A protein surface that mixes exposed charges with hydrophobic side chains asks two things of a binder: it must offer partners for the charges it pulls away from water, and it must fit closely over the nonpolar parts. The target here, a DUF370 domain-containing protein from Mitsuokella, presented such a surface to a nanobody of 125 residues.

Target sequence: MFLHLGSGVSVRTKDVIAIHDYTLFAAGDGIDYFGRLKEKKKIVDVTGGEDEPKSLVLTADLAYLSILSATTLANRTRLAWDKG

Starting nanobody: QVQLQESGGGLVQAGGSLRLSCAASGGTSRISVMGWFRQAPGKEREFVAASSWRGGDTYYADSVRGRFTISRDNAKNTVYLEMNSLKPEDTAVYYCAADFYPGGLRGRDSPYDFWGQGTQVTVSS

Predicted starting complex, target first:
């Protein structure tokens, strides 16, 4: 089962730890958390470079930035989960 | 590609003021934070101030708090650093930096992706 994030990038739904609205990283401790991920080169930007991300998809190894909303990705993940 | 152009550096006497400008061009719609860093001869580059692109949030290094003010003109894609009560220890090359991600807003060690060429500020006693 794969979750498509845009720009031809997919992750296995079983590897998804969390799907966050990107705005959570614009204030408070989310700013610091994102900065640490970027410092460690753990951010994968799959937005295509043109638009602001709408979501961050966290896996064990990497965090993916997508132009798809957290709600959209969560619904797709839940549907894949329900079928399995 | 984001490009940054600083201006406004120069020679000023202690107690004086300068205003630095940094104009951003190329791909600016994704900028989330802009900031200023400085590097004195023989020292590591250090954080000075940062501003969120869309909000009013600002952050300052302790050494400049109360003397420097960062501000922004969204229509011009430009950030400013107003430096008052300048001291000889403020002498440095000042760099504008920008990033697509807000991790750099608080002067953390988050790497900024885009950098200007720098402008010299010299404060004489």
């Amino acid at each position: 089962m794969f979750l498509h994030l845009g720009s031809g990038v997919s992750v296995r739904t079983k590897d998804v730890i969390a799907i966050h609205d990107y705005t959570l990283f614009a204030a408070g401790d989310g700013i610091d958390y994102f900065g640490r991920l970027k410092e460690k080169k753990k951010i994968v930007d799959v937005t295509g470079g043109e638009d602001e991300p709408k979501s961050l998809v966290l896996t064990a190894d990497l965090a993916y930035l997508s132009i798809l909303s957290a709600t959209t990705l969560a619904n797709r993940t839940r549907l894949a989960w329900d079928k399995g | 590609q984001v490009q940054l152009q600083e201006s406004g550096g120069g020679l000023v006497q202690a107690g004086g003021s300068l205003r630095l400008s940094c104009a951003a061009s190329g791909g600016t719609s994704r900028i989330s934070v802009m900031g200023w860093f400085r590097q004195a001869p023989g020292k590591e580059r250090e954080f000075v101030a940062a501003s969120s692109w869309r909000g009013g949030d600002t952050y300052y290094a302790d050494s400049v708090r109360g003397r420097f003010t960062i501000s922004r003109d969204n229509a011009k894609n430009t950030v400013y650093l107003e430096m008052n009560s300048l001291k000889p220890e403020d002498t440095a090359v000042y760099y504008c930096a920008a990033d697509f991600y807000p991790g750099g807003l608080r002067g953390r060690d988050s790497p900024y992706d885009f950098w200007g060429q720098g402008t010299q500020v010299t404060v004489s006693s």

Every structure and binding outcome described here was computed, and none was measured. Residues are numbered sequentially along each chain, without an antibody numbering scheme.

In the starting model, the binder's CDR3 lay against a helical region of the target. Binder R106 and R108 formed salt bridges with target D32, binder D99 and D113 paired with target K38, and binder Y101 packed against target F34, K38 and L65. From CDR1 and CDR2, R30 and R54 reached target D45 and E52, respectively. Each candidate carried mutations in the binder and was compared with the parent sequence, the best design up to that point.

Carrying S110A, the binder was predicted to be impaired in binding relative to the parent sequence, and it could not be placed confidently on the target. S110, in CDR3, had made no steady target contact, so the contacts did not explain the loss. Its hydroxyl may have helped shape the loop.

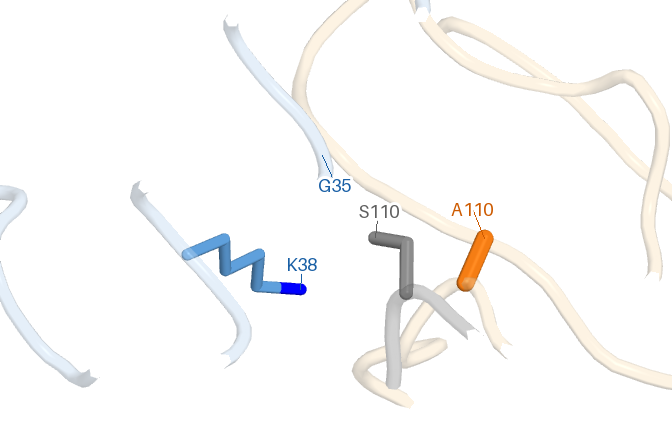
S110A overlaid on the parent's pose near target G35 and K38, with the old side chain gray, the new one orange and target residues blue. Here and below, any dashes link polar atoms that lie close in one sampled model; the text counts only contacts that most of the models share.

R54H rendered the binder less potent in the prediction. The CDR2 arginine had formed a salt bridge with target E52, whereas the histidine candidate had no reliable pose. Histidine is shorter and mostly uncharged at neutral pH, which probably made it a poor partner for that glutamate.

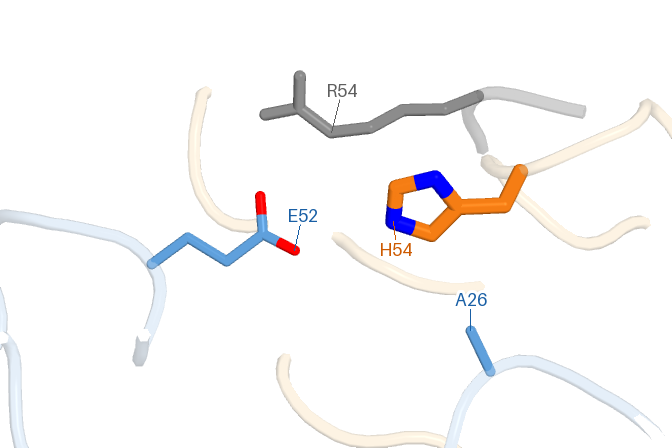
R54H overlaid on the parent's pose, with target A26 and E52.

With P111E, predicted binding stayed about where it was. Position 111 in CDR3 kept its backbone hydrogen bond to target K38 but lost the proline's packing on K38 and E39. Meanwhile, binder P102 moved from target A26 onto F25 and F34. These changes may have offset each other, and the parent was retained.

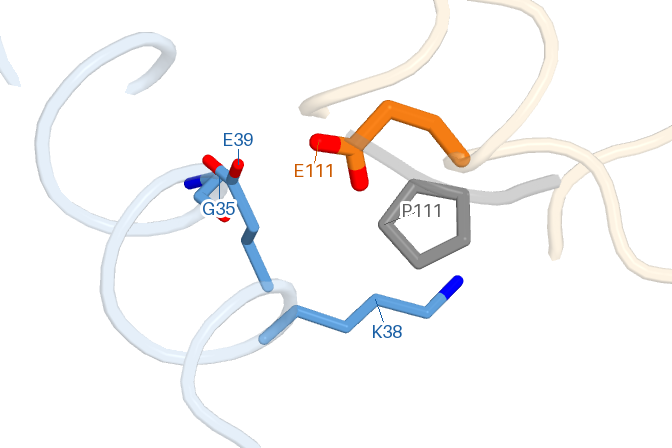
P111E beside target G35, K38 and E39.

Carrying R54K, the binder was essentially unchanged in computed binding. Lysine preserved the salt bridge with target E52. Together with the histidine result, this suggested that the position needed a long, positively charged side chain, with either lysine or arginine serving. The parent kept R54.

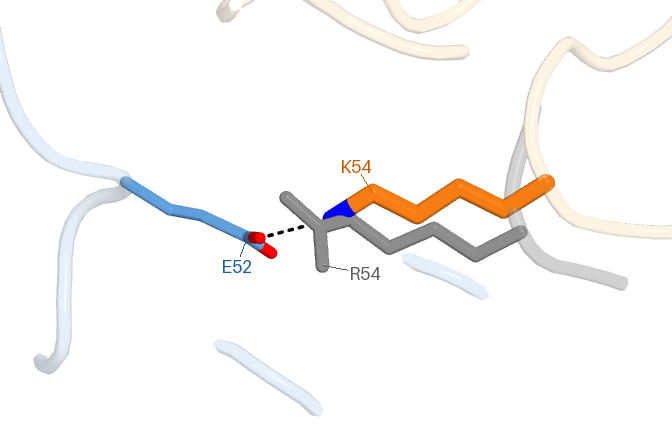
R54K with target E52.

R108M made the binder less potent, according to the model. R108 in CDR3 had paired with target D32, and without it the binder's position became uncertain. Methionine retains much of arginine's length but none of its charge, so the missing ion pair was a likely cause.

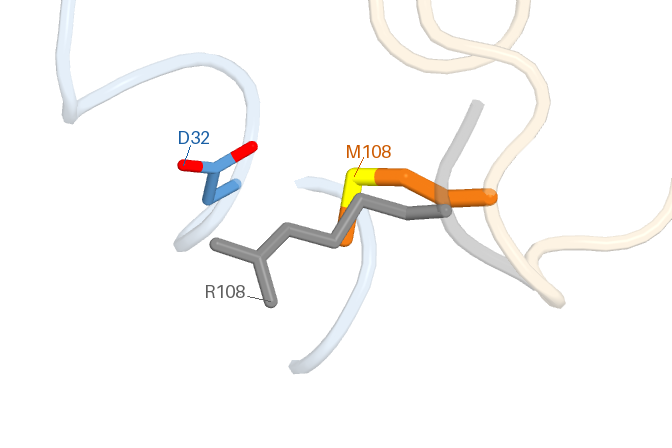
R108M near target D32.

Predicted binding went down with L105I. This CDR3 leucine had only grazed target I31, yet its isomer left no dependable model of the complex. So light a contact explained little. Isoleucine branches closer to the backbone and may have suited the loop's conformation less well.

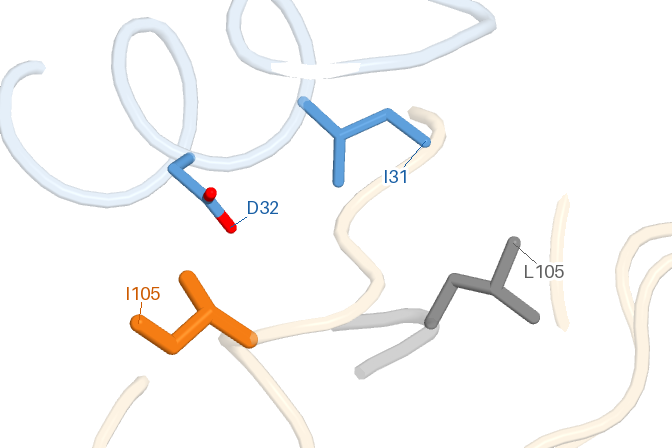
L105I overlaid on the parent's pose, with target I31 and D32.

Carrying S29F/F100Y/R108K, the binder was impaired in predicted binding, and its pose was unresolved. S29 in CDR1 had brushed target E50, F100 in CDR3 had brushed Y22, and R108 had paired with D32. Lysine conserved the positive charge, but the candidate also put an aromatic ring near an acidic target loop and a hydroxyl on the ring at 100. No single mutation could be blamed.

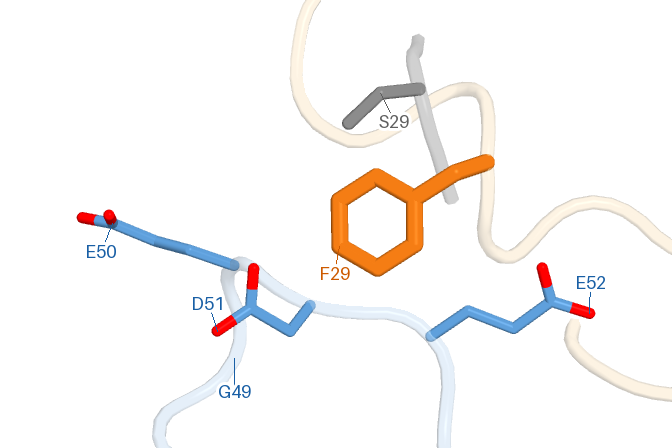
S29F beside target G49, E50, D51 and E52.

D99E yielded a binder modelled as less potent than the parent sequence. The CDR3 aspartate had formed a salt bridge with target K38. Glutamate carries the same charge on a chain one carbon longer, yet it gave no trustworthy pose, suggesting that the placement of the carboxylate mattered.

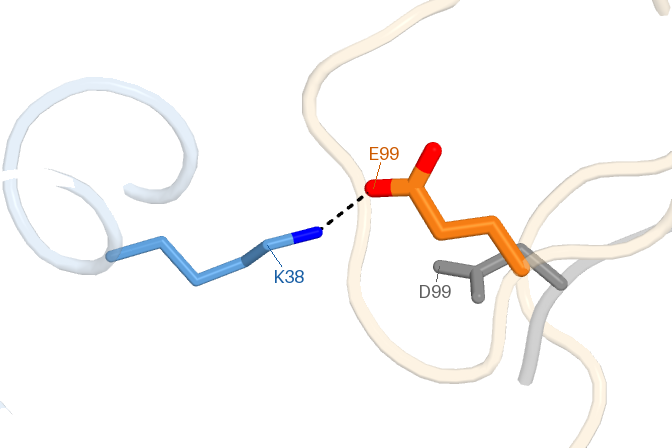
D99E with target K38.

With D99Y, expected binding fell. Tyrosine replaced the charge that had paired with target K38 with a bulky ring, and the binding arrangement was again uncertain. Both replacements at 99 were larger than aspartate, consistent with a position that had little room to spare.

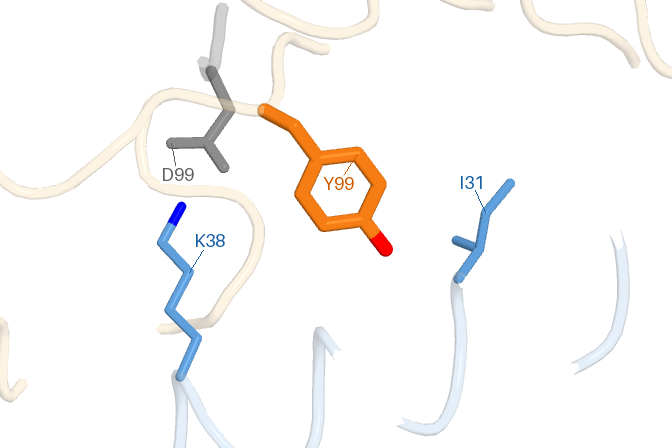
D99Y near target I31 and K38.

Carrying P102I/L105F/R108S, the binder was predicted to be impaired. In the parent, these CDR3 residues had packed on target A26, grazed I31 and paired with D32, respectively. The candidate, which could not be positioned with confidence, gave up a rigid proline, enlarged a hydrophobic side chain and removed a charge. Any of these could have contributed.

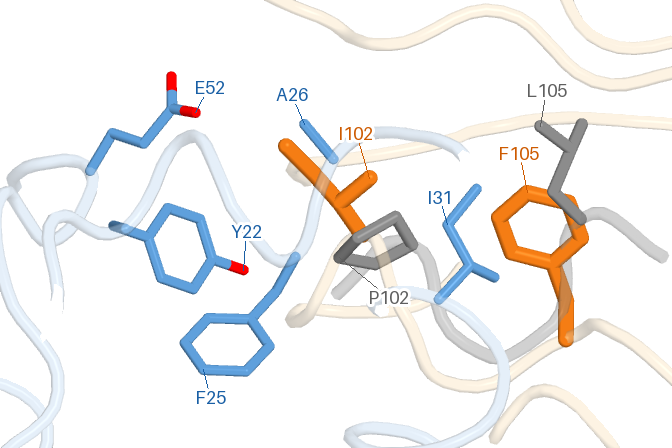
P102I and L105F among target Y22, F25, A26, I31 and E52.

G103D lowered the binder's computed potency and left its pose in doubt. The CDR3 glycine had lightly touched target I31 and G35. Aspartate may have crowded this approach to the helix, brought a charge against a nonpolar surface, or disfavored a backbone shape that glycine allowed.

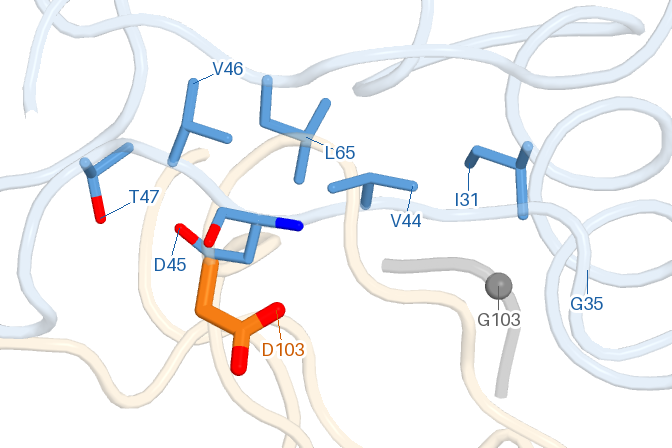
G103D overlaid on the parent's pose, with target residues including I31, G35, D45 and L65.

With F100M/S110N/P111L, predicted binding went up sharply, and this candidate became the parent sequence. N110 formed a hydrogen bond with target E39, where serine had had no steady partner. L111 kept both the backbone hydrogen bond to K38 and the packing on K38 and E39, while M100 gave up phenylalanine's faint contact with Y22. Binder P102 shifted from target A26 to F25 and F34, although the same shift had brought no net gain with P111E.

The chemistry made sense: an amide can donate a hydrogen bond to glutamate, and leucine can lie against the carbon stems of charged side chains. Because the mutations arrived together, however, none could be credited alone.

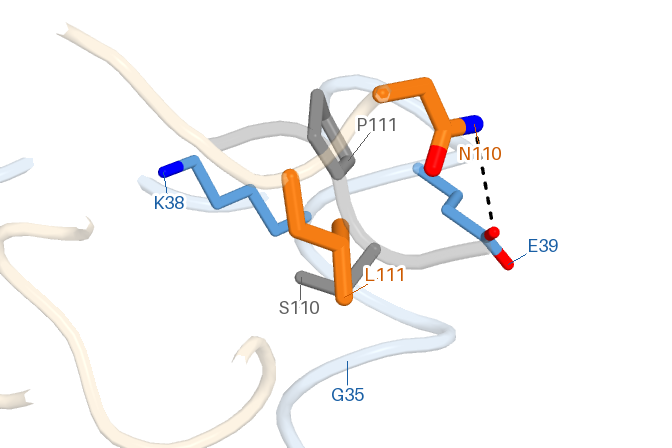
P111L and S110N against target G35, K38 and E39.

Carrying D99G/R106P/R108Y, the binder was severely impaired in predicted binding relative to the new parent, with no credible pose. In that parent, D99 had paired with target K38 and R108 with E39. R106 had paired with D32, packed on I31 and hydrogen-bonded to the backbone of G28. The candidate stripped away all of these charges, while glycine and proline may also have reshaped CDR3.

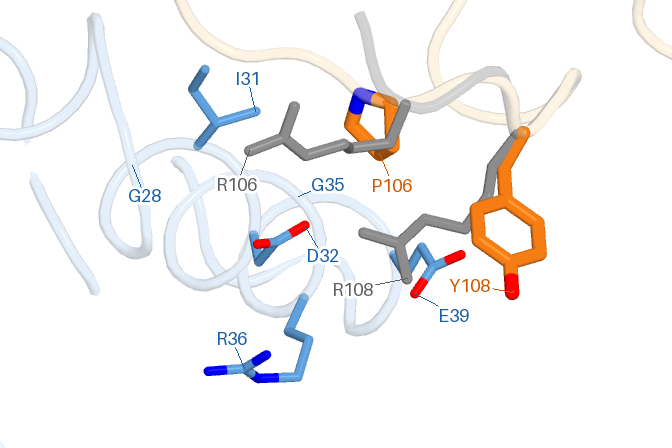
R106P and R108Y overlaid on the parent's pose, with target residues including G28, I31, D32 and E39.

R30H rendered the binder far less potent in the model. The CDR1 arginine had formed a salt bridge with target D45, hydrogen-bonded to the backbone of G49 and packed on E50. Histidine still packed on G49, E50 and D51 and hydrogen-bonded to the E50 backbone, but the salt bridge was gone. Touching the acidic loop apparently could not replace a positive charge that reached D45.

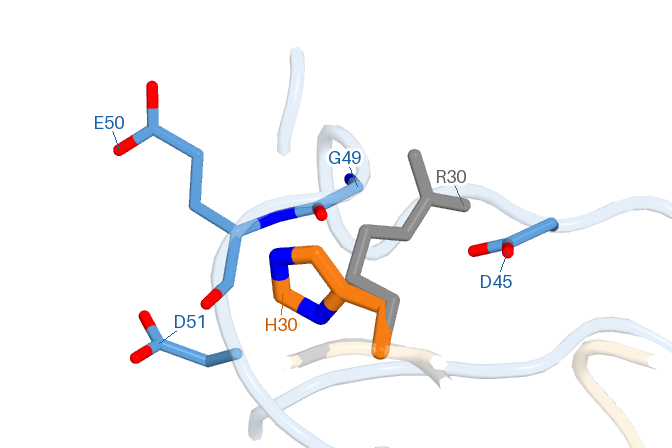
R30H with target D45, G49, E50 and D51.

Computed binding went down with L111M. Methionine kept the backbone hydrogen bond to target K38 and the packing on K38 and E39, and it added packing on G35. The contacts therefore did not account for the decline, though a more flexible side chain may have cost more to hold in place.

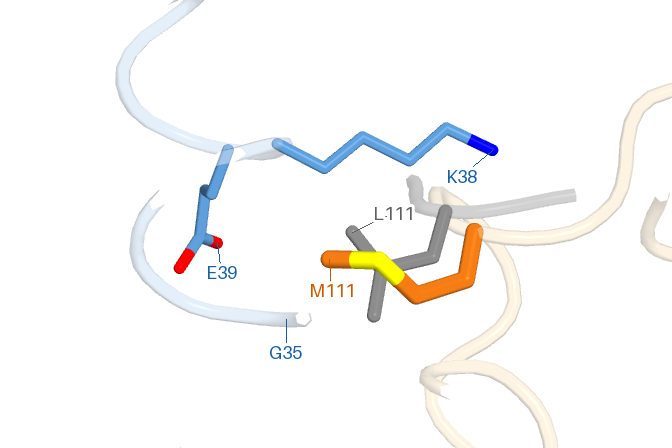
L111M against target G35, K38 and E39.

Carrying S32Y/N110S/L111G, the binder was predicted to be greatly impaired, and no convincing complex emerged. S32 in CDR1 had had no steady target contact. The other mutations removed the amide that had bonded to target E39 and the side chain that had packed on K38 and E39. Weaker anchoring on the helix was plausible, but the added tyrosine could also have interfered.

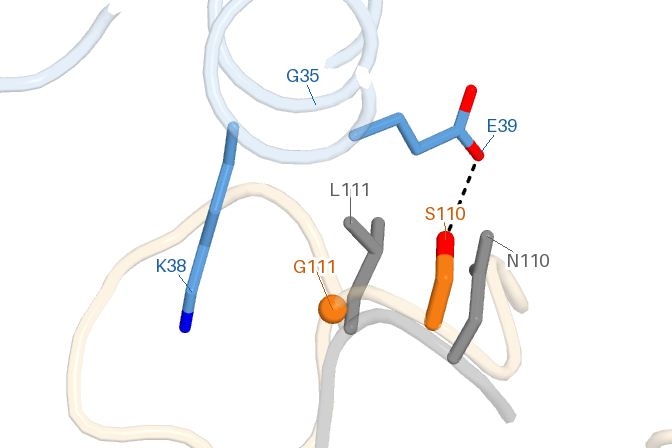
L111G and N110S near target G35, K38 and E39.

P102L/G103I/L111Q left the binder much less potent in the prediction, without a well-defined pose. P102 had packed on target F25 and F34, G103 had skimmed I31, F34 and G35, and L111 had rested on K38 and E39. Replacing a neighboring proline and glycine may have distorted the loop, and glutamine made position 111 polar, but their effects could not be separated.

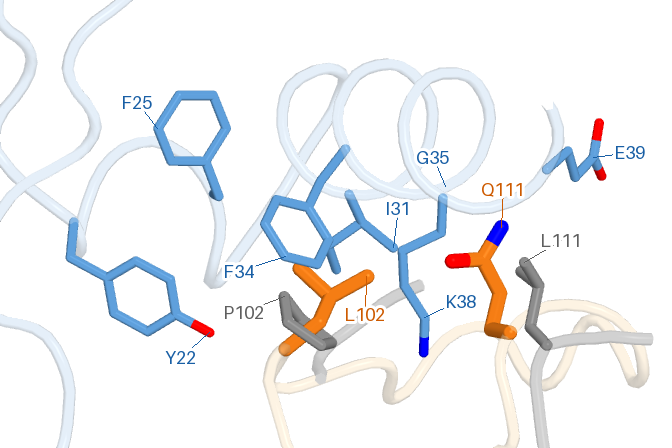
P102L and L111Q among target residues including F25, F34, K38 and E39.

With D57L, predicted binding went up, and the mutation was carried into the parent sequence. The CDR2 aspartate had made only glancing contact with target A26, whereas leucine packed on A27. Alanine offers a carboxylate no side-chain partner, so a hydrophobic residue probably suited this spot better. Removing a negative charge near a largely acidic site may also have helped.

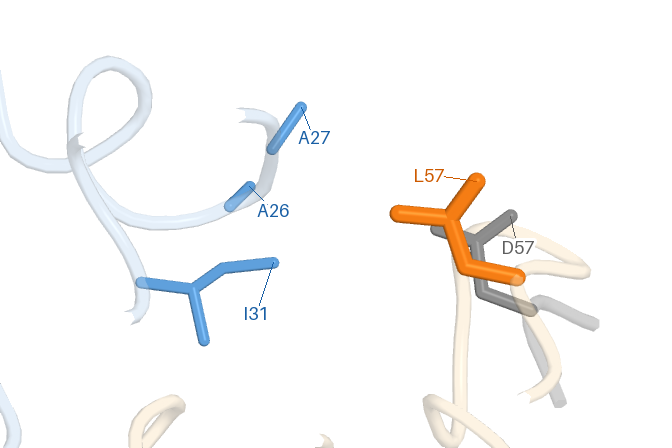
D57L beside target A26, A27 and I31.

Carrying Y101L, the binder was strongly impaired in computed binding. The CDR3 tyrosine had packed on target F34, K38, D45 and L65 and hydrogen-bonded to D45. Leucine still met F34 and K38 but lost D45 and L65, and added packing of binder R30 on target G49 and binder P102 on target A26 did not compensate. The position appeared to need tyrosine's reach from helix to strand, its hydroxyl, or both.

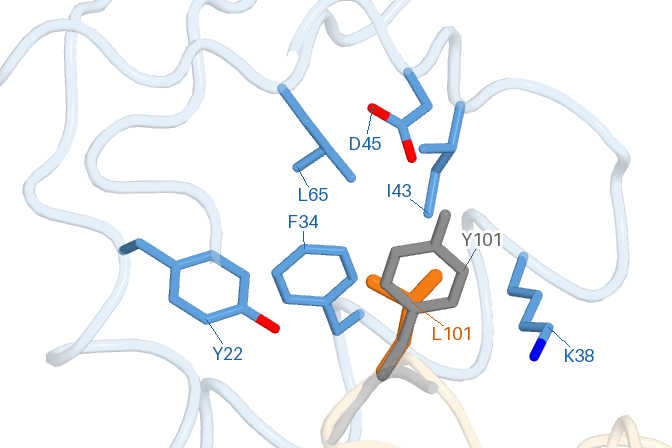
Y101L among target residues including F34, K38, D45 and L65.

The best design overall carried D57L/F100M/S110N/P111L. It was predicted to bind far better than the starting nanobody, with moderate confidence in the modelled interface.

Final nanobody: QVQLQESGGGLVQAGGSLRLSCAASGGTSRISVMGWFRQAPGKEREFVAASSWRGGLTYYADSVRGRFTISRDNAKNTVYLEMNSLKPEDTAVYYCAADMYPGGLRGRDNLYDFWGQGTQVTVSS

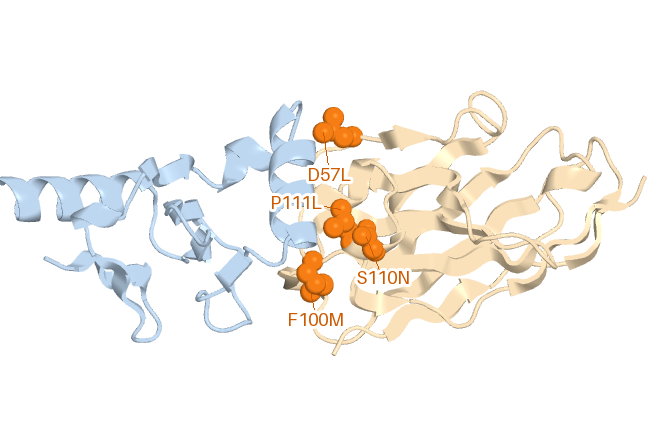
The final complex, with the target pale blue, the binder pale orange and the side chains that differ from the start shown as orange spheres.

For this target, the predictions favored well-placed charges around a closely fitted CDR3. On the binder, that meant arginine at 30 for target D45, arginine or lysine at 54 for E52, and aspartate at 99 for K38. The best model also paired binder R106 with target D32, binder R108 with target E39 and binder D113 with target K38, although 106 was never changed alone and 113 was never changed at all.

Between these charges, the predictions favored binder Y101 spanning target F34, L65 and D45, with P102, G103 and L105 retained along the helical surface. They also favored leucine at 57 against target A27, and N110 with L111 against target K38 and E39, a pair that was introduced only together with M100.

They argued against histidine in place of the arginines at 30 and 54, loss of the charge at 108, larger residues at 99, an acid at 103 and leucine in place of Y101. Even conservative mutations such as D99E, L105I and L111M lowered predicted binding, suggesting that the shape of a CDR3 side chain mattered here along with its chemical class.